The target was a SUN domain-containing protein from Salmoninae, possibly a single domain of it.

Target sequence: MTVALSHPVHVTHVTMEHISTAVSPTGHIDSAPKDFAVYGMTTDSEEGTLLGTFMFNQAGDPIQTFKLPNPNSVYRYVELRILSNWGHQDYTCVYRFRVHGQMPSA

Starting nanobody, numbered sequentially along the chain: QVQLVETGGGLVQPGGSLKLSCAASGSTSNIFSMGWYRQAPGKQRELVATMLRDIPLYSEDSVKGRFTISRDNAKNTVYLQMNSLKPEDTAVYYCNAQAYTGTYQEYWGQGTQVTVSS

Predicted starting complex, target first:
């Protein structure tokens, strides 16, 4: 999944959101993402630069924010690659994915 | 609770090769990613490559073409084979491990110097 940013930014954090067990119709969140990687790009067609790897905590807050390492450049696009989930055989559900950053100095 | 020890750094001529090794000890069963960062003088530390579970991930294509990350799960050890080394690869290389034990935890090795110079 690729997110286009309105401006190039120094990407500092990403937020991954899934529904809580309290809201889940089954009481389970097996479809929650587990392992994921985040890439930054300057165009929507490039391979991108790996910015970090993370694991969404199934047992934690349904909204989790992850700090990226110090950015070396500004990016216009951020790609989310979800590599696993918490046990669902057919699909992974992401309720929301957010990119946080700071505007570069002009 | 996790200790990381890097080996394999050194001085090498341009075009040469080195193989870095990082051994993890302690509470290693909860590690989900192990890999390598590097920091050149006057620059910020940057991700080079990491093994996310069994999936090798590289920072960019130029690294992927020259460097290979691999893992020996029986030894809790990750390797970085670095080929076609360039002066720009000169840096301290740090092993990094990411673990989850109910909370997110991150561990760093002491670093190993790689110098590419004639």
């Amino acid at each position: 999944m690729t997110v286009a940013l309105s401006h190039p930014v120094h990407v500092t954090h990403v937020t991954m959101e899934h529904i809580s067990t309290a809201v889940s119709p089954t009481g389970h969140i097996d479809s929650a993402p587990k392992d994921f990687a985040v890439y930054g790009m300057t165009t929507d067609s490039e391979e991108g630069t790996l910015l970090g790897t993370f694991m969404f905590n199934q047992a934690g807050d349904p909204i989790q924010t992850f700090k990226l390492p110090n950015p070396n450049s500004v990016y216009r696009y951020v790609e989310l690659r979800i590599l696993s989930n918490w046990g669902h055989q057919d699909y992974t559900c992401v309720y929301r994915f957010r990119v946080h950053g700071q505007m570069p100095s002009a | 609770q996790v200790q990381l020890v890097e080996t394999g750094g050194g001085l090498v001529q341009p075009g040469g090769s080195l193989k870095l090794s990082c051994a993890a000890s302690g509470s290693t069963s909860n590690i989900f990613s192990m890999g390598w960062y590097r920091q050149a003088p006057g620059k910020q530390r940057e991700l080079v490559a990491t093994m996310l579970r069994d999936i090798p991930l590289y920072s960019e294509d130029s690294v992927k073409g020259r460097f290979t990350i691999s893992r020996d799960n029986a030894k809790n050890t990750v390797y970085l084979q670095m080929n076609s080394l360039k002066p720009e690869d000169t840096a301290v290389y740090y092993c990094n491990a990411q673990a989850y034990t109910g909370t997110y935890q991150e561990y760093w090795g002491q670093g190993t110097q790689v110098t590419v110079s004639s």

All structures and effects on binding described here were computed rather than measured, and they may be mistaken.

## Mutant 1: Y58H

Replacing Tyr58 in the binder's CDR2 with histidine left predicted affinity about the same. Both rings only grazed the target's Tyr39 and Leu50, so there was probably little to lose. Elsewhere, binder Ser59 lost its backbone hydrogen bond to target Leu50, while binder Tyr104 gained contact with target Phe66 and a hydrogen bond to the Met55 backbone. The starting design remained the baseline.

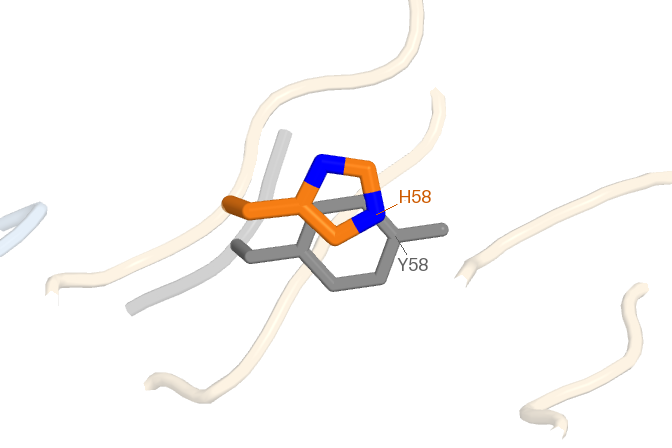
Close-up of Y58H, with the old side chain gray and the new one orange; target residues, blue in these close-ups, are too distant to appear here. Throughout, dashed lines are the polar contacts of just the one model drawn; some don't hold up in repeat predictions, and the text doesn't count them.

## Mutant 2: L57H

With L57H, also in CDR2, predicted affinity decreased sharply. The leucine had lightly touched a largely hydrophobic patch formed by the target's Ala37, Tyr39, Leu50, Thr53 and Leu83. The mutant could not be placed reliably on the target, perhaps because a polar, rigid ring suited this patch poorly. It was set aside.

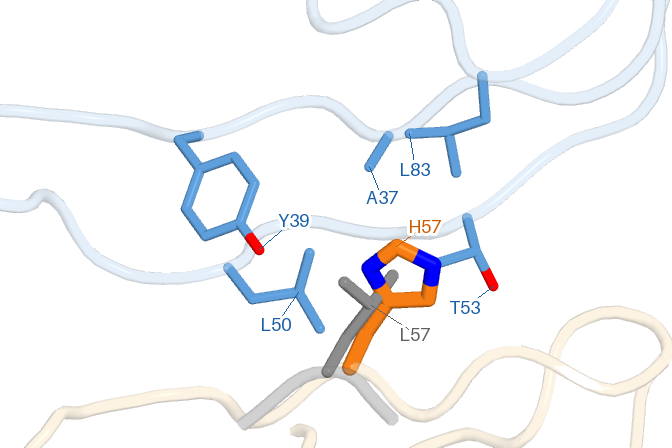
L57H with target Ala37, Tyr39, Leu50, Thr53 and Leu83.

## Mutant 3: Y58F, Q98N, Q105E

Combining Y58F in CDR2 with Q98N and Q105E in CDR3 made no appreciable difference to predicted affinity. Binder Phe58 brushed the same target residues as the tyrosine had, and position 105 made no lasting contact before or after. Binder Gln98 had hydrogen-bonded to target Thr53, including its backbone, and the shorter asparagine lost these bonds. New contacts from binder Leu52 to target Phe36 and from binder Tyr104 to target Met55 may have compensated. The baseline stood.

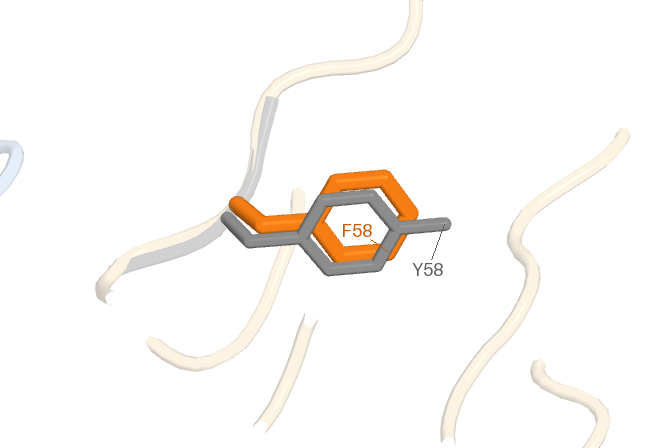
Y58F, with no target residue near enough to be drawn.

## Mutant 4: L52F, L57I, Y58F

The CDR2 replacements L52F, L57I and Y58F together brought a large decrease in predicted affinity. Binder Leu52 had rested against the target's Asp35, Thr53 and Leu83, with binder Leu57 loosely sharing part of that surface. No dependable binding arrangement emerged for the mutant, which was dropped. Since Y58F had been tolerated in mutant 3, the reshaped leucines were the likelier cause, though their effects could not be separated.

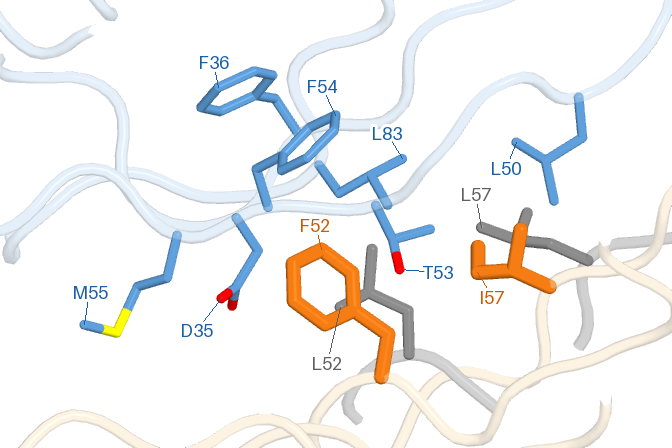
L52F and L57I with target Asp35, Phe36, Leu50, Thr53, Phe54, Met55 and Leu83.

## Mutant 5: Y100S

Predicted affinity increased when Y100S was introduced in CDR3. The tyrosine had lain against the target's Met55 and Asn57 and hydrogen-bonded to the latter. Serine kept only the Met55 contact, but the backbone of binder Gly102 now bonded to Asn57. A small side chain may have let the loop settle closer to the target. This mutant became the baseline.

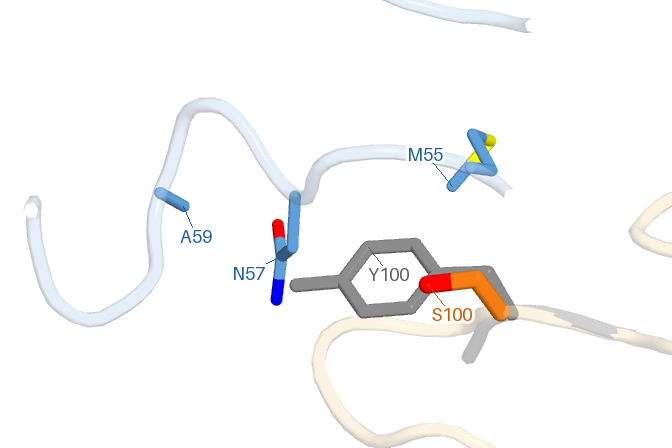
Y100S with target Met55, Asn57 and Ala59.

## Mutant 6: I55D

The CDR2 replacement I55D left predicted affinity essentially unchanged. Isoleucine had packed against target Leu83, whereas the charged aspartate found no steady partner, and the binder shifted. Its Leu52 moved off target Thr53 and Leu83, its Ser33 bonded to Thr53, and its framework Tyr37 met target Asn70. Binder Gln44 exchanged a hydrogen bond to target Asn72 for packing. The Ile55 contact thus seemed dispensable, but the replacement was not kept.

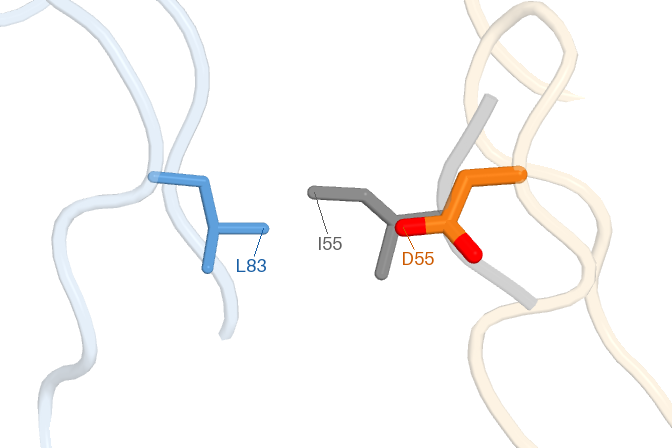
I55D with target Leu83.

## Mutant 7: F32Y, S59F, Y104Q

A large increase in predicted affinity followed F32Y in CDR1, S59F in CDR2 and Y104Q in CDR3. Binder Tyr32 preserved the phenylalanine's packing against target Phe54 and Met55. Position 59 gave up its backbone hydrogen bond to target Leu50 and had no persistent contact afterward. Where binder Tyr104 had lacked a steady partner, the slimmer glutamine lay against target Phe66 and hydrogen-bonded to the backbone of Lys67.

Those new contacts offered a plausible explanation, but no single replacement could be credited. The surrounding contacts also rearranged much as in mutant 6, where that had brought no benefit. All three replacements entered the baseline.

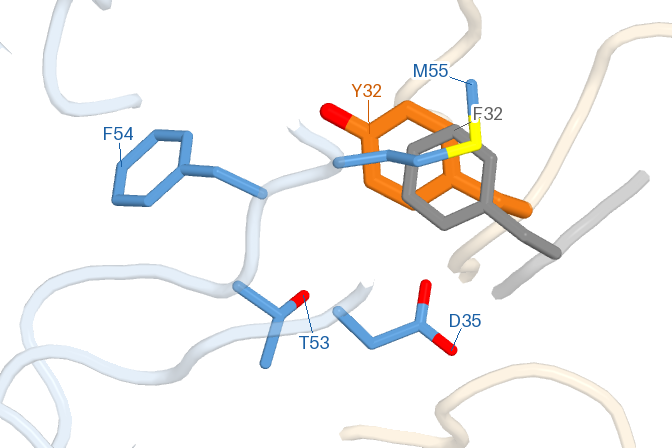
F32Y with target Asp35, Thr53, Phe54 and Met55.

## Mutant 8: G102P

G102P, in CDR3, increased predicted affinity. Glycine had only skimmed the target's Asn57 and Gly60, whereas the proline ring packed against Asn57, Ala59 and Gly60. Proline adds a compact nonpolar surface and restricts the backbone, so it may have both fitted this target loop and steadied CDR3. The mutant was adopted as the baseline.

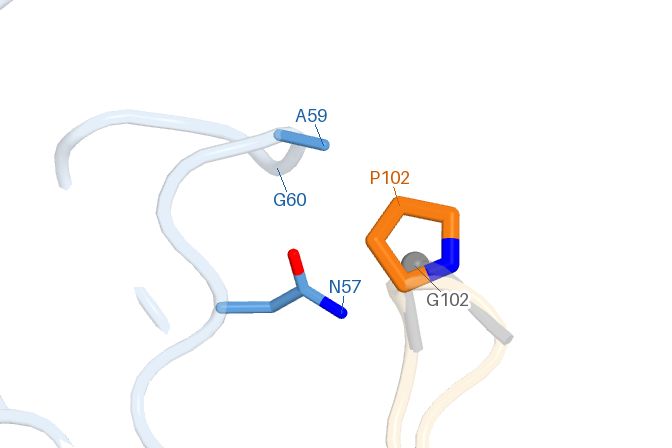
G102P with target Asn57, Ala59 and Gly60.

## Mutant 9: Y58Q

Predicted affinity decreased with Y58Q. In the current baseline, binder Tyr58 packed against the target's Tyr39, Thr49 and Leu50, and glutamine retained only Tyr39. Binder Thr50 also lost touch with target Leu50, and binder Tyr32 lost a hydrogen bond that it now made to the target's Met55 backbone. Added packing by binder Leu52 and Arg53 did not make up the difference.

A flat ring seemed useful here, consistent with the tolerance of histidine and phenylalanine, although those were tried when this position made only slight contact. Tyr58 was retained.

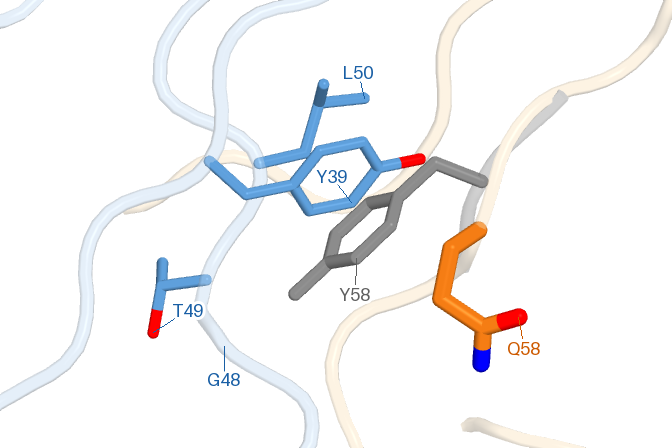
Y58Q with target Tyr39, Gly48, Thr49 and Leu50.

## Mutant 10: Q104E

Q104E caused predicted affinity to decrease steeply. Binder Gln104 had packed on target Phe66 and bonded to the Lys67 backbone, but glutamate held neither contact. Binder Pro102 also came away from target Asn57, Ala59 and Gly60. Glutamate has nearly the same shape as glutamine, yet it is charged and cannot donate a side-chain hydrogen bond, and either difference could have dislodged the loop. The baseline kept glutamine.

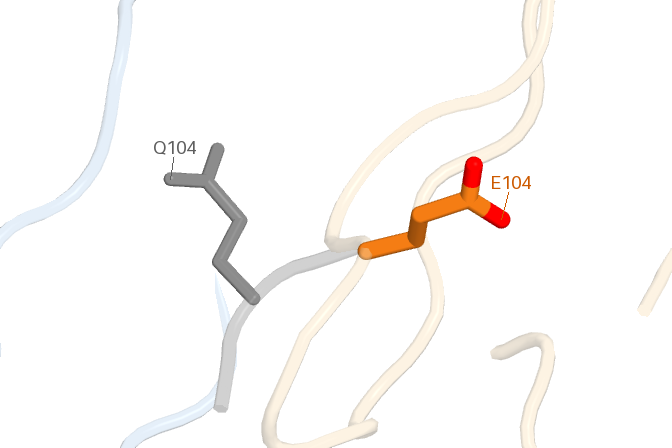
Q104E, with the old binder laid onto the new pose and no target residue close enough to show.

## Mutant 11: Y32F, S100Y, P102G

Restoring the starting residues through Y32F, S100Y and P102G greatly decreased predicted affinity. Binder Phe32 still packed on target Phe54 and Met55 but lacked the hydrogen bond to the Met55 backbone. Binder Tyr100 regained its packing on Met55 and Asn57, while Gly102 made none of the proline's contacts. Binder Gln104 met target Phe54 but lost its bond to Lys67, and framework Arg45 lost its bond to target Pro69.

The result agreed with mutants 5 and 8, though it did not isolate the contribution of Tyr32. The baseline was unchanged.

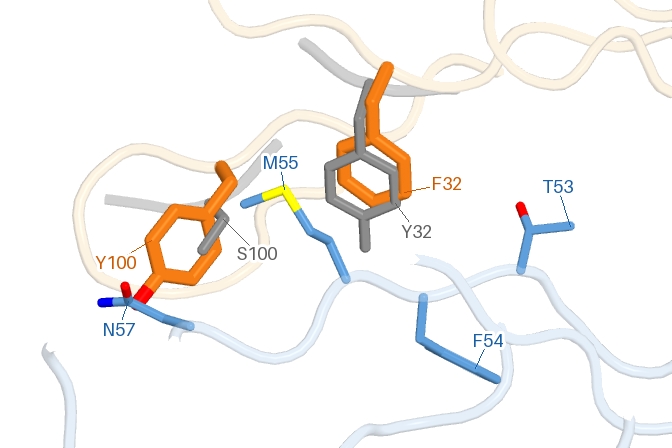
Y32F and S100Y with target Thr53, Phe54, Met55 and Asn57.

## Mutant 12: S100T

The conservative replacement S100T decreased predicted affinity. In the baseline, binder Ser100 hydrogen-bonded to target Asn57, whereas threonine leaned on Met55 instead. Binder Pro102 gained a backbone bond to Asn57 but lost its packing along that target loop. As with tyrosine, extra bulk at position 100 may have kept CDR3 from seating well, even though here it was only a methyl group. Serine stayed.

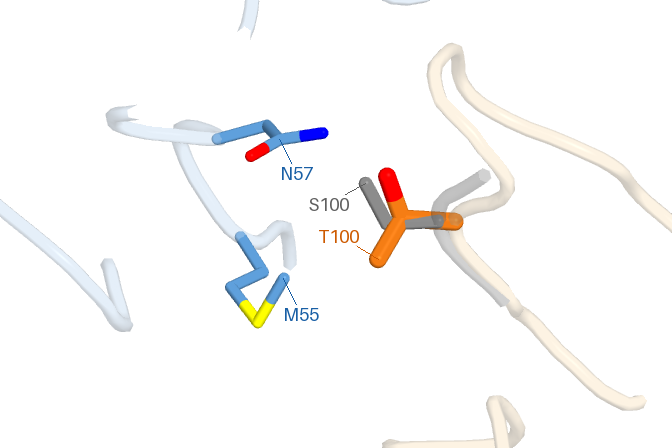
S100T with target Met55 and Asn57.

## Mutant 13: Y32V, R53L, P102Y

When Y32V, R53L and P102Y were combined, predicted affinity decreased markedly. They removed the binder's aromatic ring beside target Phe54 and Met55, its salt bridge from Arg53 to target Asp35, and its proline against the Asn57 loop. Losing the arginine also removed a like charge near target Lys34, but any relief was evidently insufficient. The mutant's placement was too uncertain to assign the loss to one replacement, and it was not carried forward.

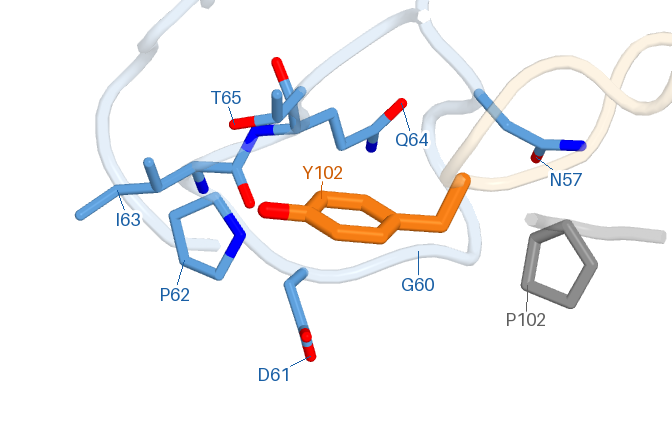
P102Y, laid onto the earlier design's pose, with target Asn57, Gly60, Asp61, Pro62, Ile63, Gln64 and Thr65.

## Mutant 14: L57F

L57F led to a decrease in predicted affinity. Binder Leu57 had packed on target Leu83, and phenylalanine extended that contact to Ala37, Leu50 and Thr53, while binder Thr50 lost its hold on target Leu50. The broader contact did not explain the decline. Considered alongside histidine, it suggested that this patch accommodated a ring less well than leucine, which remained in the baseline.

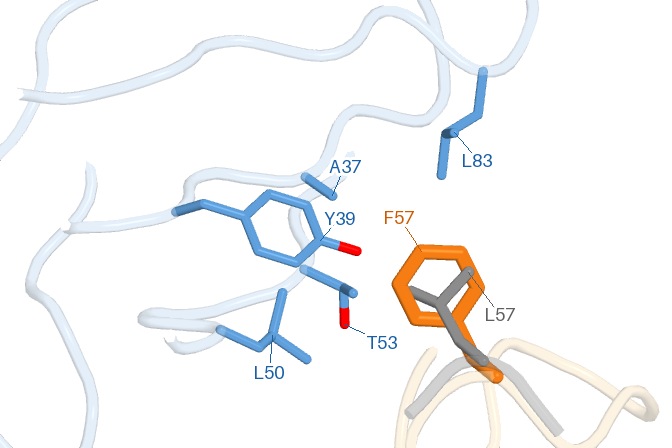
L57F with target Ala37, Tyr39, Leu50, Thr53 and Leu83.

## Mutant 15: Y32F, P102R, Q104L

Together, Y32F, P102R and Q104L decreased predicted affinity by a wide margin. Binder Phe32 again kept its packing without the hydrogen bond to target Met55, and Arg102 found no stable partner. Binder Leu104 only brushed target Phe54, abandoning Phe66 and Lys67. Binder Leu52 and Gln98 regained contact with target Thr53, but framework Tyr37 and Gln44 parted from target Asn70 and Asn72. The damage may have been shared among the replacements, and none was kept.

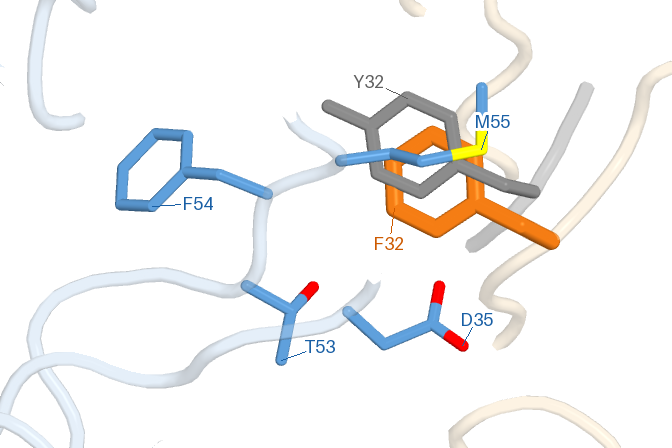
Y32F with target Asp35, Thr53, Phe54 and Met55.

## Mutant 16: L52V

Shortening binder Leu52 through L52V produced a large decrease in predicted affinity. The leucine had packed against target Asp35, the salt-bridge partner of binder Arg53, and the valine mutant had no trustworthy bound structure. One modest contact hardly explained so great a loss. Leucine's particular shape may also have supported CDR2, which would fit the decline in mutant 4 as well. The baseline was retained.

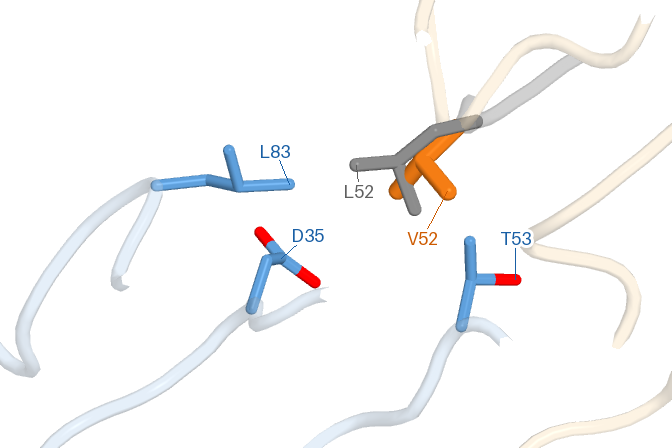
L52V with target Asp35, Thr53 and Leu83.

## The resulting design

Mutant 8 was the best overall, carrying F32Y, S59F, Y100S, G102P and Y104Q. Its predicted affinity was far higher than that of the starting design, and its interface was modelled with confidence.

Final sequence: QVQLVETGGGLVQPGGSLKLSCAASGSTSNIYSMGWYRQAPGKQRELVATMLRDIPLYFEDSVKGRFTISRDNAKNTVYLQMNSLKPEDTAVYYCNAQASTPTQQEYWGQGTQVTVSS

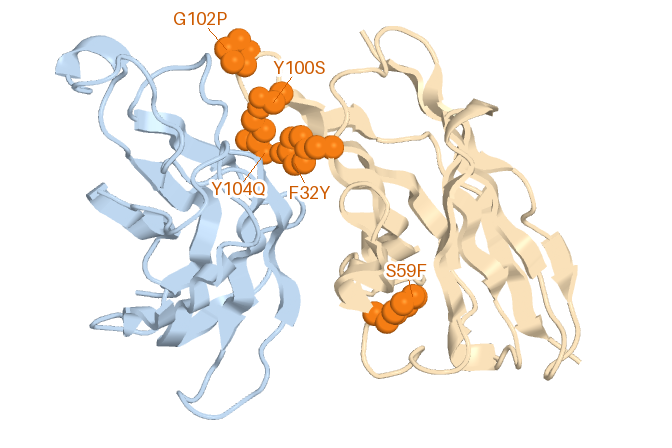
The whole final complex, with the target pale blue, the binder pale orange and side chains that differ from the start as orange spheres.

## What the target wanted

In CDR3, the predictions favored a small serine at 100 bonding to target Asn57, a proline at 102 against Asn57, Ala59 and Gly60, and a neutral glutamine at 104 reaching Phe66 and the Lys67 backbone. In CDR1, they favored tyrosine at 32 against target Phe54 and Met55, although it was never tested alone.

In CDR2, the preferred residues were leucines at 52 and 57, beside target Asp35 and Leu83 respectively, and a ring at 58 against Tyr39, Thr49 and Leu50. The salt bridge from binder Arg53 to Asp35 was retained, while Phe59 had no clear role. Binder Ser33 and the framework contacts, notably Tyr37, Gln44 and Arg45 along the target loop from Pro69 to Asn72, helped form the interface but were never varied.

The predictions argued against extra bulk at binder position 100, a negative charge at 104, valine at 52, rings at 57 and glutamine at 58. Overall, they favored close fit and well-placed hydrogen bonds over larger side chains.